Our target was a bacterial protein containing an EthD domain. The site on it was a largely hydrophobic patch where helices, strands and a loop came together, and the binder was a nanobody of 115 residues.

The target had this sequence: MAEDSAANSQIVLNVLYNEPTDPAAFEAYYAQTHLPLVDKIAGLANAVLIKGLPNPDGSKPAFYRIAQLYFDSAEQMAASMGSPEGQAAVADLANFATGGVTVVAGTTT

The nanobody started out as: QLQLVESGGGLVQAGGSMRLSCAASRNDDLAFMGWHRQAPGKQRELVAKIILIFPYYADSVKGRFTISRDNTKNTVYLQMNSLKVEDTAVYYCAAKGFGGKDAYWGQGTQVTVSS

Structure prediction before any mutation:
Amino acid sequence: MAEDSAANSQIVLNVLYNEPTDPAAFEAYYAQTHLPLVDKIAGLANAVLIKGLPNPDGSKPAFYRIAQLYFDSAEQMAASMGSPEGQAAVADLANFATGGVTVVAGTTT
Amino acid sequence: QLQLVESGGGLVQAGGSMRLSCAASRNDDLAFMGWHRQAPGKQRELVAKIILIFPYYADSVKGRFTISRDNTKNTVYLQMNSLKVEDTAVYYCAAKGFGGKDAYWGQGTQVTVSS
């Protein structure tokens, strides 16, 4: 049961972006510079890019954007993120993510 | 505004261990924190940095040094094992916020490794 769950599980690196100071500048840089760096990272099983929706009361979402990077194992995540391409993508967050970023790594269940 | 205060330096024999600490004055959203060092007559060089949750090391210290971060104390640590005379330097803490701003630097702490 636990071993089967681990064998079927994926590792998800969740990158949670807070509201940036200038959303238009964020979106331009994200599309033109940041995502091309992420595309260079080998070993991703999948990537899901999410734009936060307004809450039902019209207020801003808890996070502006979410990126979910999937890996087949913790070992693969360590290899991918430890690579020069992984380091470049992670370091690039400082250049445009003016609202800050929270990162949570987890396993699917 | 943001201040970084290093501690833990000193004199140690080759083969020994030492832990450096760097406390940040605020719990800002720091993109990364890390350590650089400058030996006499040499340029300042990166030793280790931690970007969000990911550590990165210079080749010369891989396997011997470990960087870690305690966000509850706004502190980054450098555990230095198997120290060599070549590790003798002033060690500087550095941190950078989001938004492309320049890095903040501490005043430095001397590490001296004797043979």
């Amino acid at each position: 049961m636990a071993e089967d769950s681990a064998a079927n599980s994926q590792i998800v690196l969740n990158v949670l972006y807070n509201e940036p100071t200038d959303p238009a500048a964020f979106e331009a840089y994200y599309a033109q510079t940041h995502l091309p760096l992420v595309d260079k990272i080998a070993g991703l099983a999948n990537a899901v890019l999410i734009k936060g929706l307004p809450n039902p009361d019209g207020s801003k979402p808890a996070f502006y954007r979410i990126a979910q990077l999937y890996f087949d194992s913790a070992e693969q995540m360590a290899a991918s993120m430890g690579s020069p391409e992984g380091q470049a993508a992670v370091a690039d967050l400082a250049n445009f993510a003016t609202g800050g970023v929270t990162v949570v790594a987890g396993t699917t269940t | 505004q943001l201040q970084l205060v290093e501690s833990g330096g000193g004199l140690v024999q080759a083969g020994g261990s030492m832990r450096l600490s760097c406390a940040a004055s605020r719990n800002d959203d720091l993109a990364f924190m890390g350590w650089h060092r400058q030996a006499p007559g040499k340029q300042r060089e990166l030793v280790a940095k931690i970007i969000l949750i990911f550590p990165y090391y210079a080749d010369s210290v891989k396997g011997r040094f470990t960087i870690s971060r305690d966000n509850t104390k706004n502190t980054v640590y450098l555990q230095m094992n198997s120290l060599k005379v070549e590790d003798t330097a002033v060690y500087y803490c550095a941190a950078k916020g989001f938004g492309g701003k320049d890095a903040y630097w501490g005043q430095g702490t001397q590490v001296t490794v004797s043979s």

Numbering ran sequentially along each chain, with no antibody scheme. All the structures and binding effects here were computed, and it would take experiments to confirm them.

In the starting model, the nanobody's CDR2 lay against the target's helices and strands, while CDR1 and CDR3 converged near target Ala94. Each variant was built from the best design so far, which I'll call the template, and compared with it.

We begin in CDR2, with lysine in place of Phe54, whose ring rested against target Leu13, Met81 and Val90. Computationally, the binder carrying this substitution bound far less favorably than the template. No reliable bound arrangement emerged, probably because a charged amine was costly to bury among nonpolar side chains.

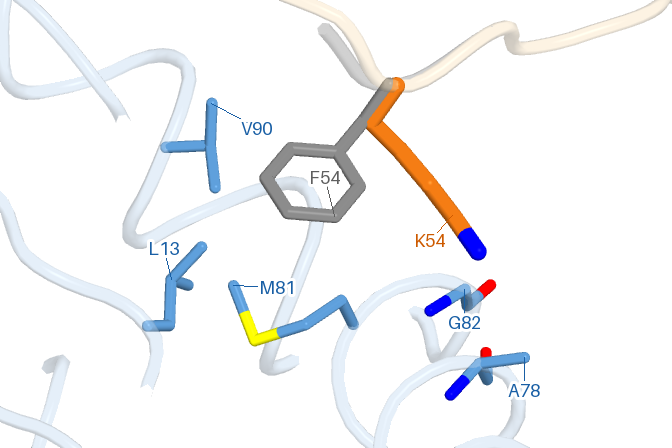
Lysine in place of binder Phe54 is overlaid on the template's pose, with the old side chain gray, the new one orange, and target Leu13, Met81, Val90 and their neighbors blue. Only one of the repeated predictions is pictured each time, with dashes for its possible hydrogen bonds; the text follows the consensus of the predictions, so the two can differ.

The next variant had valine in place of Leu52 in CDR2, along with tryptophan in place of Phe98 and alanine in place of Gly100 in CDR3. Leu52 had touched target Val103, and Phe98 had lain across target Leu93, Ala94, Ala97, Thr98, Gly100 and Val101. The binder's own Gly100 had made a backbone hydrogen bond with target Ala94. The predicted outcome was a gain in binding, and this became the template. The valine and tryptophan kept their predecessors' partners, while the alanine lost the hydrogen bond and only grazed Ala94. The broader indole ring may have covered its patch more fully, but the credit could not be divided among the substitutions.

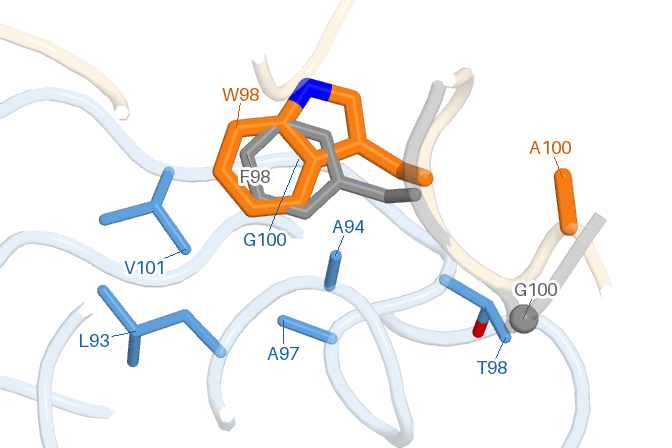
Tryptophan in place of binder Phe98 and alanine in place of binder Gly100 appear with target Leu93, Ala94, Ala97, Thr98, Gly100 and Val101.

Then came glutamate in place of Phe32, a CDR1 residue with no lasting contact to the target. For this variant the computed affinity improved, and the glutamate was carried forward. It did not engage the target either, and the neighboring binder Ala31 lost its contact with target Ala94, so the contacts did not explain the gain.

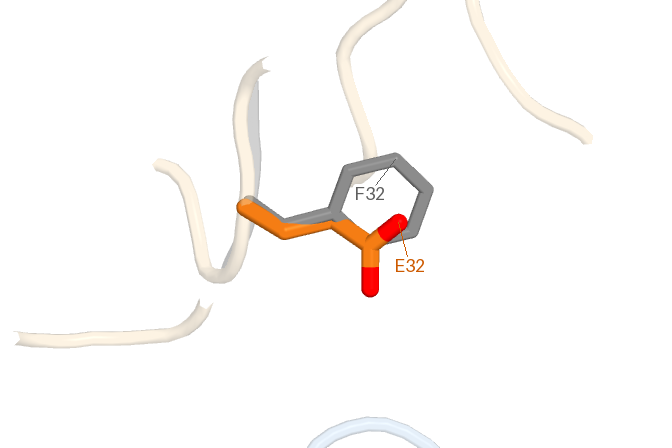
Glutamate in place of binder Phe32 is shown, with no target residue near enough to draw.

Back in CDR2, aspartate went in place of Phe54, the ring against target Leu13, Met81 and Val90. The prediction was a large loss of affinity. The nanobody found no well-defined position on the target. As with lysine, the likely trouble was a charge giving up its water with no partner to compensate.

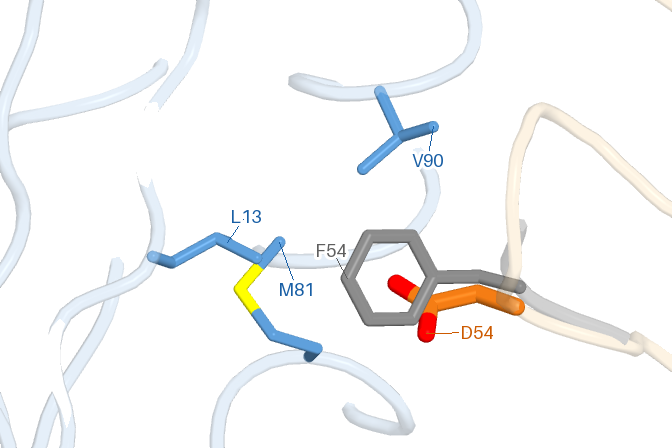
Aspartate in place of binder Phe54 is overlaid on the template's pose beside target Leu13, Met81 and Val90.

Another CDR1 variant had phenylalanine in place of Leu30, which had no regular partner on the target. Carrying it, the binder was predicted to bind about like the template. The ring found no partner either, consistent with a position outside the interface, and the template stayed as it was.

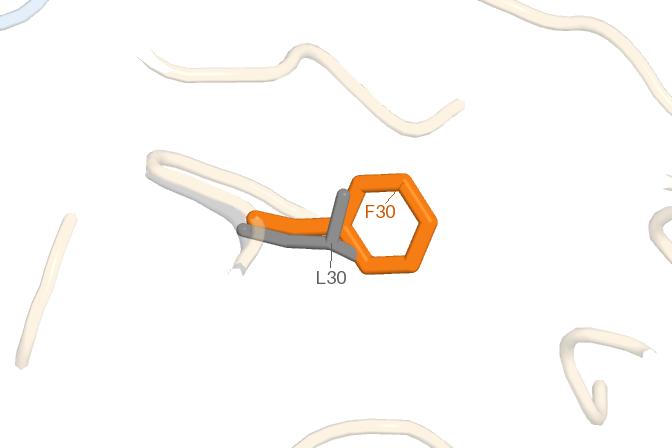
Phenylalanine in place of binder Leu30 is shown, with no target residue in drawing range.

Phenylalanine in place of Leu30 then appeared alongside threonine in place of Pro55 in CDR2 and leucine in place of Lys96 in CDR3. Of the old residues, only Lys96 had reached the target, brushing Ala94 and Asn95. Introduced together, these substitutions improved the modelled affinity, and all three entered the template. Phe30 and Thr55 made no persistent contact, Leu96 brushed only target Ala94, and binder Ala31 settled against that alanine again. Since Phe30 alone had changed little, the gain plausibly involved the other two, perhaps through removing a charge at the rim or relaxing CDR2.

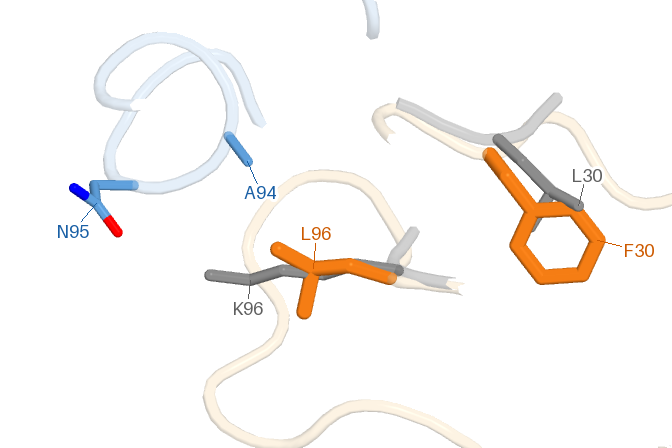
Leucine in place of binder Lys96 and phenylalanine in place of binder Leu30 appear with target Ala94 and Asn95.

Next was leucine in place of Phe54, offering an aliphatic side chain to the ring's partners, target Leu13, Met81 and Val90. In the calculations, this binder compared very unfavorably with the template. Leucine still met Met81 and Val90 but no longer reached Leu13 on the strand. Being hydrophobic was apparently not enough, and the ring's length and flat shape seemed to matter too.

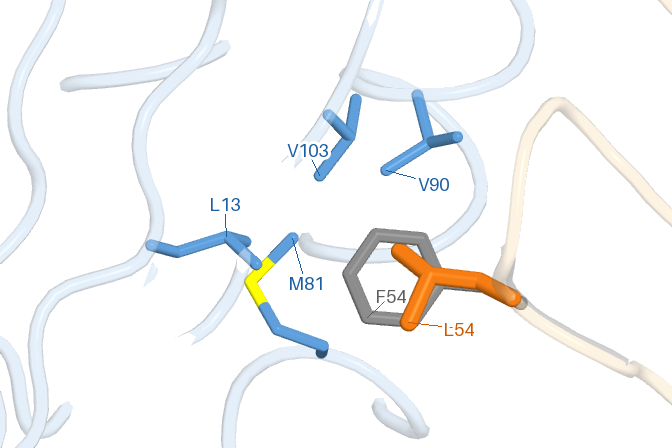
Leucine in place of binder Phe54 is shown with target Leu13, Met81, Val90 and Val103.

Two positions along, asparagine went in place of Tyr56, which had leaned on target Gln87 and hydrogen-bonded to the backbone of target Met81. The computed outcome was a loss of binding. Asparagine made a hydrogen bond to Gln87 instead, and binder Phe54 picked up target Val103. These contacts apparently did not make up for a long side chain that could both pack and reach the backbone.

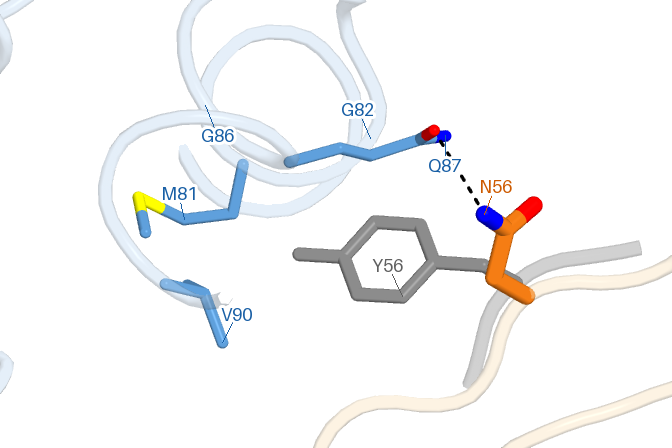
Asparagine in place of binder Tyr56 is shown with target Met81, Gly82, Gly86, Gln87 and Val90.

The following variant combined isoleucine in place of Asp28 in CDR1 with alanine in place of Val52 and proline in place of Thr55 in CDR2. Only Val52 had held a steady contact, with target Val103. For this combination the predicted affinity declined. Ala52 merely skimmed target Val90 and Val103, and the other two positions remained unengaged. Thinner packing at 52 was a reasonable explanation, though the restored proline or the isoleucine could have contributed.

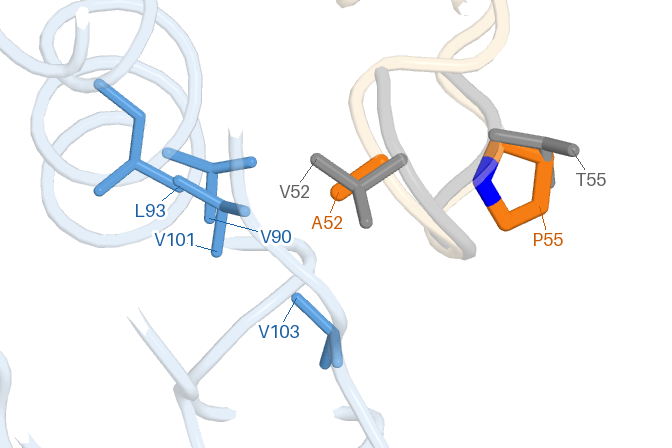
Alanine in place of binder Val52 and proline in place of binder Thr55 appear with target Val90, Leu93, Val101 and Val103.

Three aromatic positions then changed together, with leucine in place of Phe54, serine in place of Tyr56 and asparagine in place of Trp98. Between them, the CDR2 rings had touched target Leu13, Met81, Gln87 and Val90, while the tryptophan had covered the patch between target Leu93 and Val101. The predicted result was a severe loss of affinity. No dependable model of the complex emerged, presumably because so much packing surface was gone. Leucine at 54 had been very costly alone, so this said little about the other two individually.

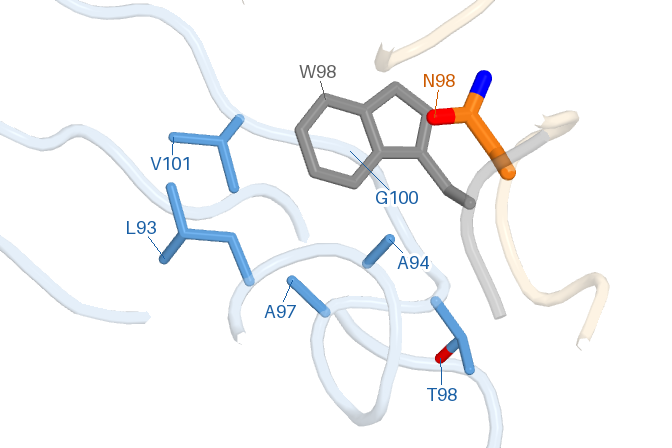
Asparagine in place of binder Trp98 is overlaid on the template's pose with target Leu93, Ala94, Ala97, Thr98, Gly100 and Val101.

Histidine in place of Phe54 presented a different aromatic ring to target Leu13, Met81 and Val90. Carrying it, the binder was expected to bind far worse than the template. Its placement on the target was uncertain. Histidine's smaller ring, with nitrogens that need hydrogen-bond partners, was probably too polar for this spot.

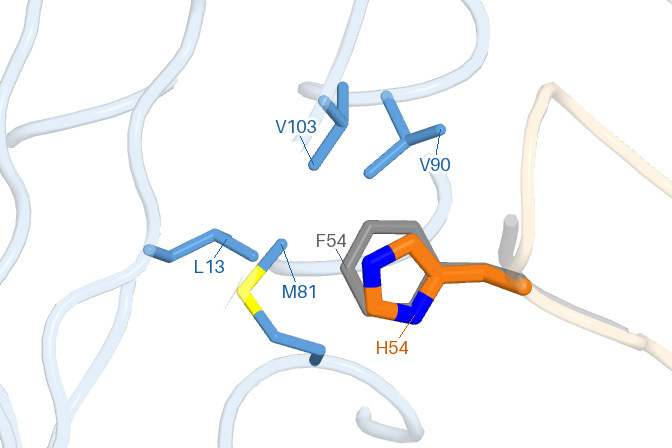
Histidine in place of binder Phe54 is overlaid on the template's pose with target Leu13, Met81, Val90 and Val103.

Another variant had valine in place of Ala31, valine in place of Ile51 and isoleucine in place of Val52. Ala31 had touched target Ala94, Ile51 had touched target Val90 and Ala91, and Val52 had touched target Val103. Introduced into the binder, the set badly compromised the computed affinity. Positions 31 and 52 kept their partners, while Val51 held Val90 but lost Ala91. That modest change hardly explained so large a drop. Extra bulk at 31 or 52 may have disturbed a close fit, but none of these substitutions was tested alone.

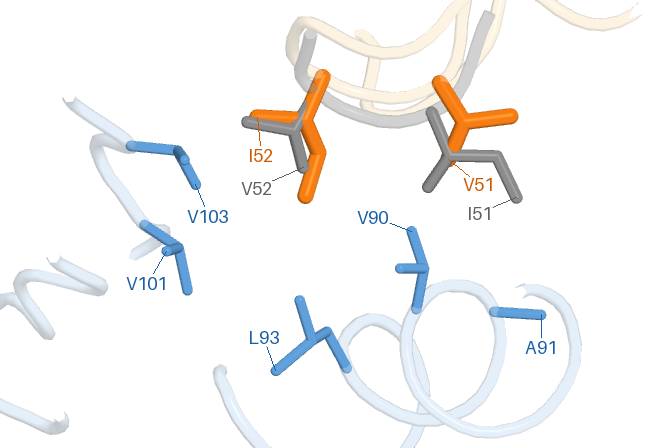
Isoleucine in place of binder Val52 and valine in place of binder Ile51 appear with target Val90, Ala91, Leu93, Val101 and Val103.

Then glutamine went in place of Tyr56, the residue bridging target Gln87 and the backbone of target Met81. Computationally, this binder bound less favorably than the template. Glutamine still lay against Gln87, and binder Phe54 again gained target Val103, but the bond to Met81 was missing. Both amides thus suggested that tyrosine's ring, its hydroxyl or the two together were worth keeping.

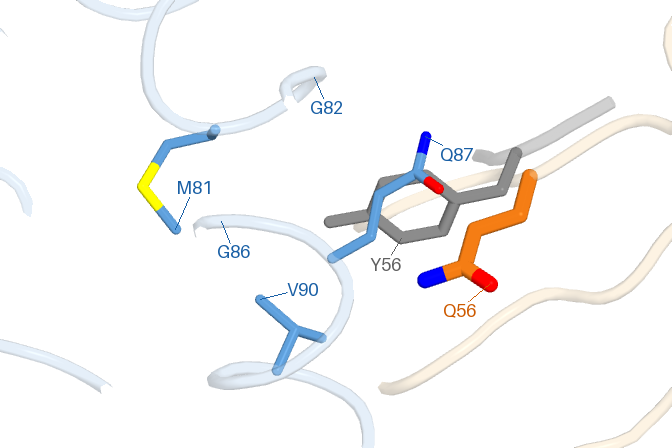
Glutamine in place of binder Tyr56 is shown with target Met81, Gly82, Gly86, Gln87 and Val90.

Next came asparagine in place of Ala31, leucine in place of Val52 and valine in place of Phe54. On the target, the alanine had met Ala94, the valine Val103, and the phenylalanine Leu13, Met81 and Val90. The modelled outcome was a large loss of binding, with no trustworthy bound structure to inspect. Given the other replacements of Phe54, the short valine was the leading suspect, although its companions could not be cleared.

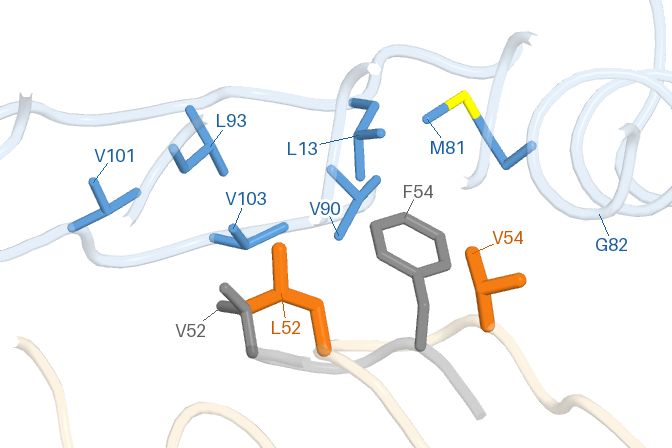
Valine in place of binder Phe54 and leucine in place of binder Val52 are overlaid on the template's pose among target residues including Leu13, Met81, Val90 and Val103.

A single substitution put tryptophan in place of Val52, which had rested on target Val103. For this variant the predicted affinity declined steeply. The indole reached target Val15, Val90, Leu93 and Val101 as well as Val103, and binder Leu96 pressed more closely on target Ala94, but binder Ile53 lost its hold on Val103. The bulky ring may have won its contacts by pushing the rest of CDR2 out of position.

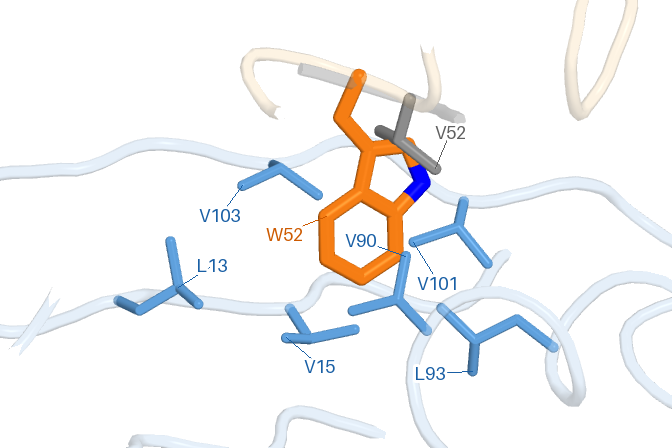
Tryptophan in place of binder Val52 is shown with target Leu13, Val15, Val90, Leu93, Val101 and Val103.

A further variant carried isoleucine in place of Tyr56, with arginine in place of Gly99 and valine in place of Ala100 in CDR3. Tyr56 had engaged target Met81 and Gln87, Gly99 had shared a backbone hydrogen bond with target Ala94, and Ala100 had grazed that same alanine. The prediction was a large loss of affinity. Ile56 kept only Gln87, and Val100 had no lasting contact. Arg99 gave up the bond to Ala94, lying instead against target Thr21 and Thr98 and bonding to the latter's backbone. Binder Ala31 also lost Ala94, while Phe54 gained target Val103. Losing both original hydrogen bonds was a plausible cause, though no one substitution could be blamed.

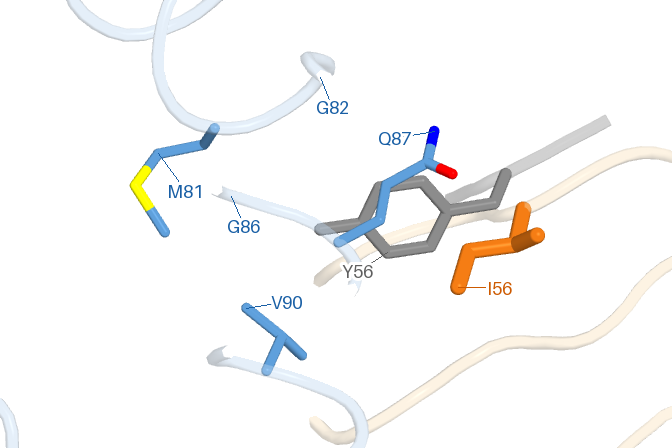
Isoleucine in place of binder Tyr56 is shown with target Met81, Gly82, Gly86, Gln87 and Val90.

The best design overall was therefore the template carrying Phe30, Glu32, Val52, Thr55, Leu96, Trp98 and Ala100. It was predicted to bind far better than the starting nanobody, and its interface was modelled with confidence.

Its sequence was: QLQLVESGGGLVQAGGSMRLSCAASRNDDFAEMGWHRQAPGKQRELVAKIIVIFTYYADSVKGRFTISRDNTKNTVYLQMNSLKVEDTAVYYCAALGWGAKDAYWGQGTQVTVSS

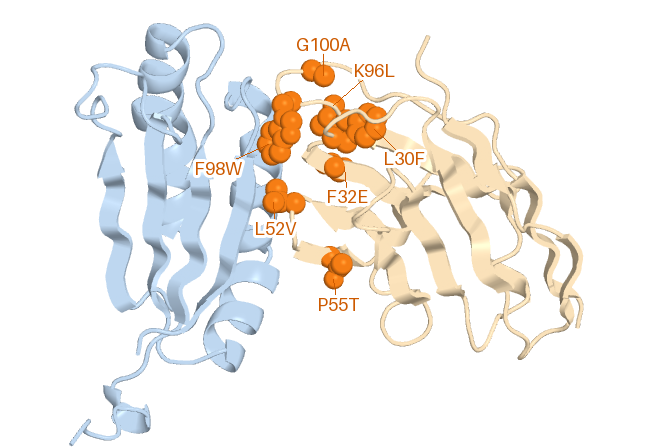
The whole final complex is shown with the target pale blue, the binder pale orange and the side chains that differ from the start as orange spheres.

So what did this target want from a binder? The predictions favored aromatic side chains on its nonpolar surface, supported by hydrogen bonds to its backbone. The clearest preference was for phenylalanine at binder position 54, reaching target Leu13, Met81 and Val90. Tyrosine was favored at 56, where it lay on target Gln87 and bonded to Met81. A large ring at 98 covered the patch from target Leu93 to Val101, although tryptophan's advantage over phenylalanine was never isolated.

Around these rings, the favored design kept a close fit, with binder Ile51 on target Val90 and Ala91, binder Val52 and Ile53 on target Val103, and the small binder residues Ala31 and Gly99 at target Ala94, the glycine bonding backbone to backbone. Glu32 showed that a predicted gain could also come from outside the contact surface. The predictions argued against charged, polar or smaller side chains at 54, amides at 56, a bulky ring at 52, and combinations that gave up the backbone bonds to target Met81 and Ala94 together.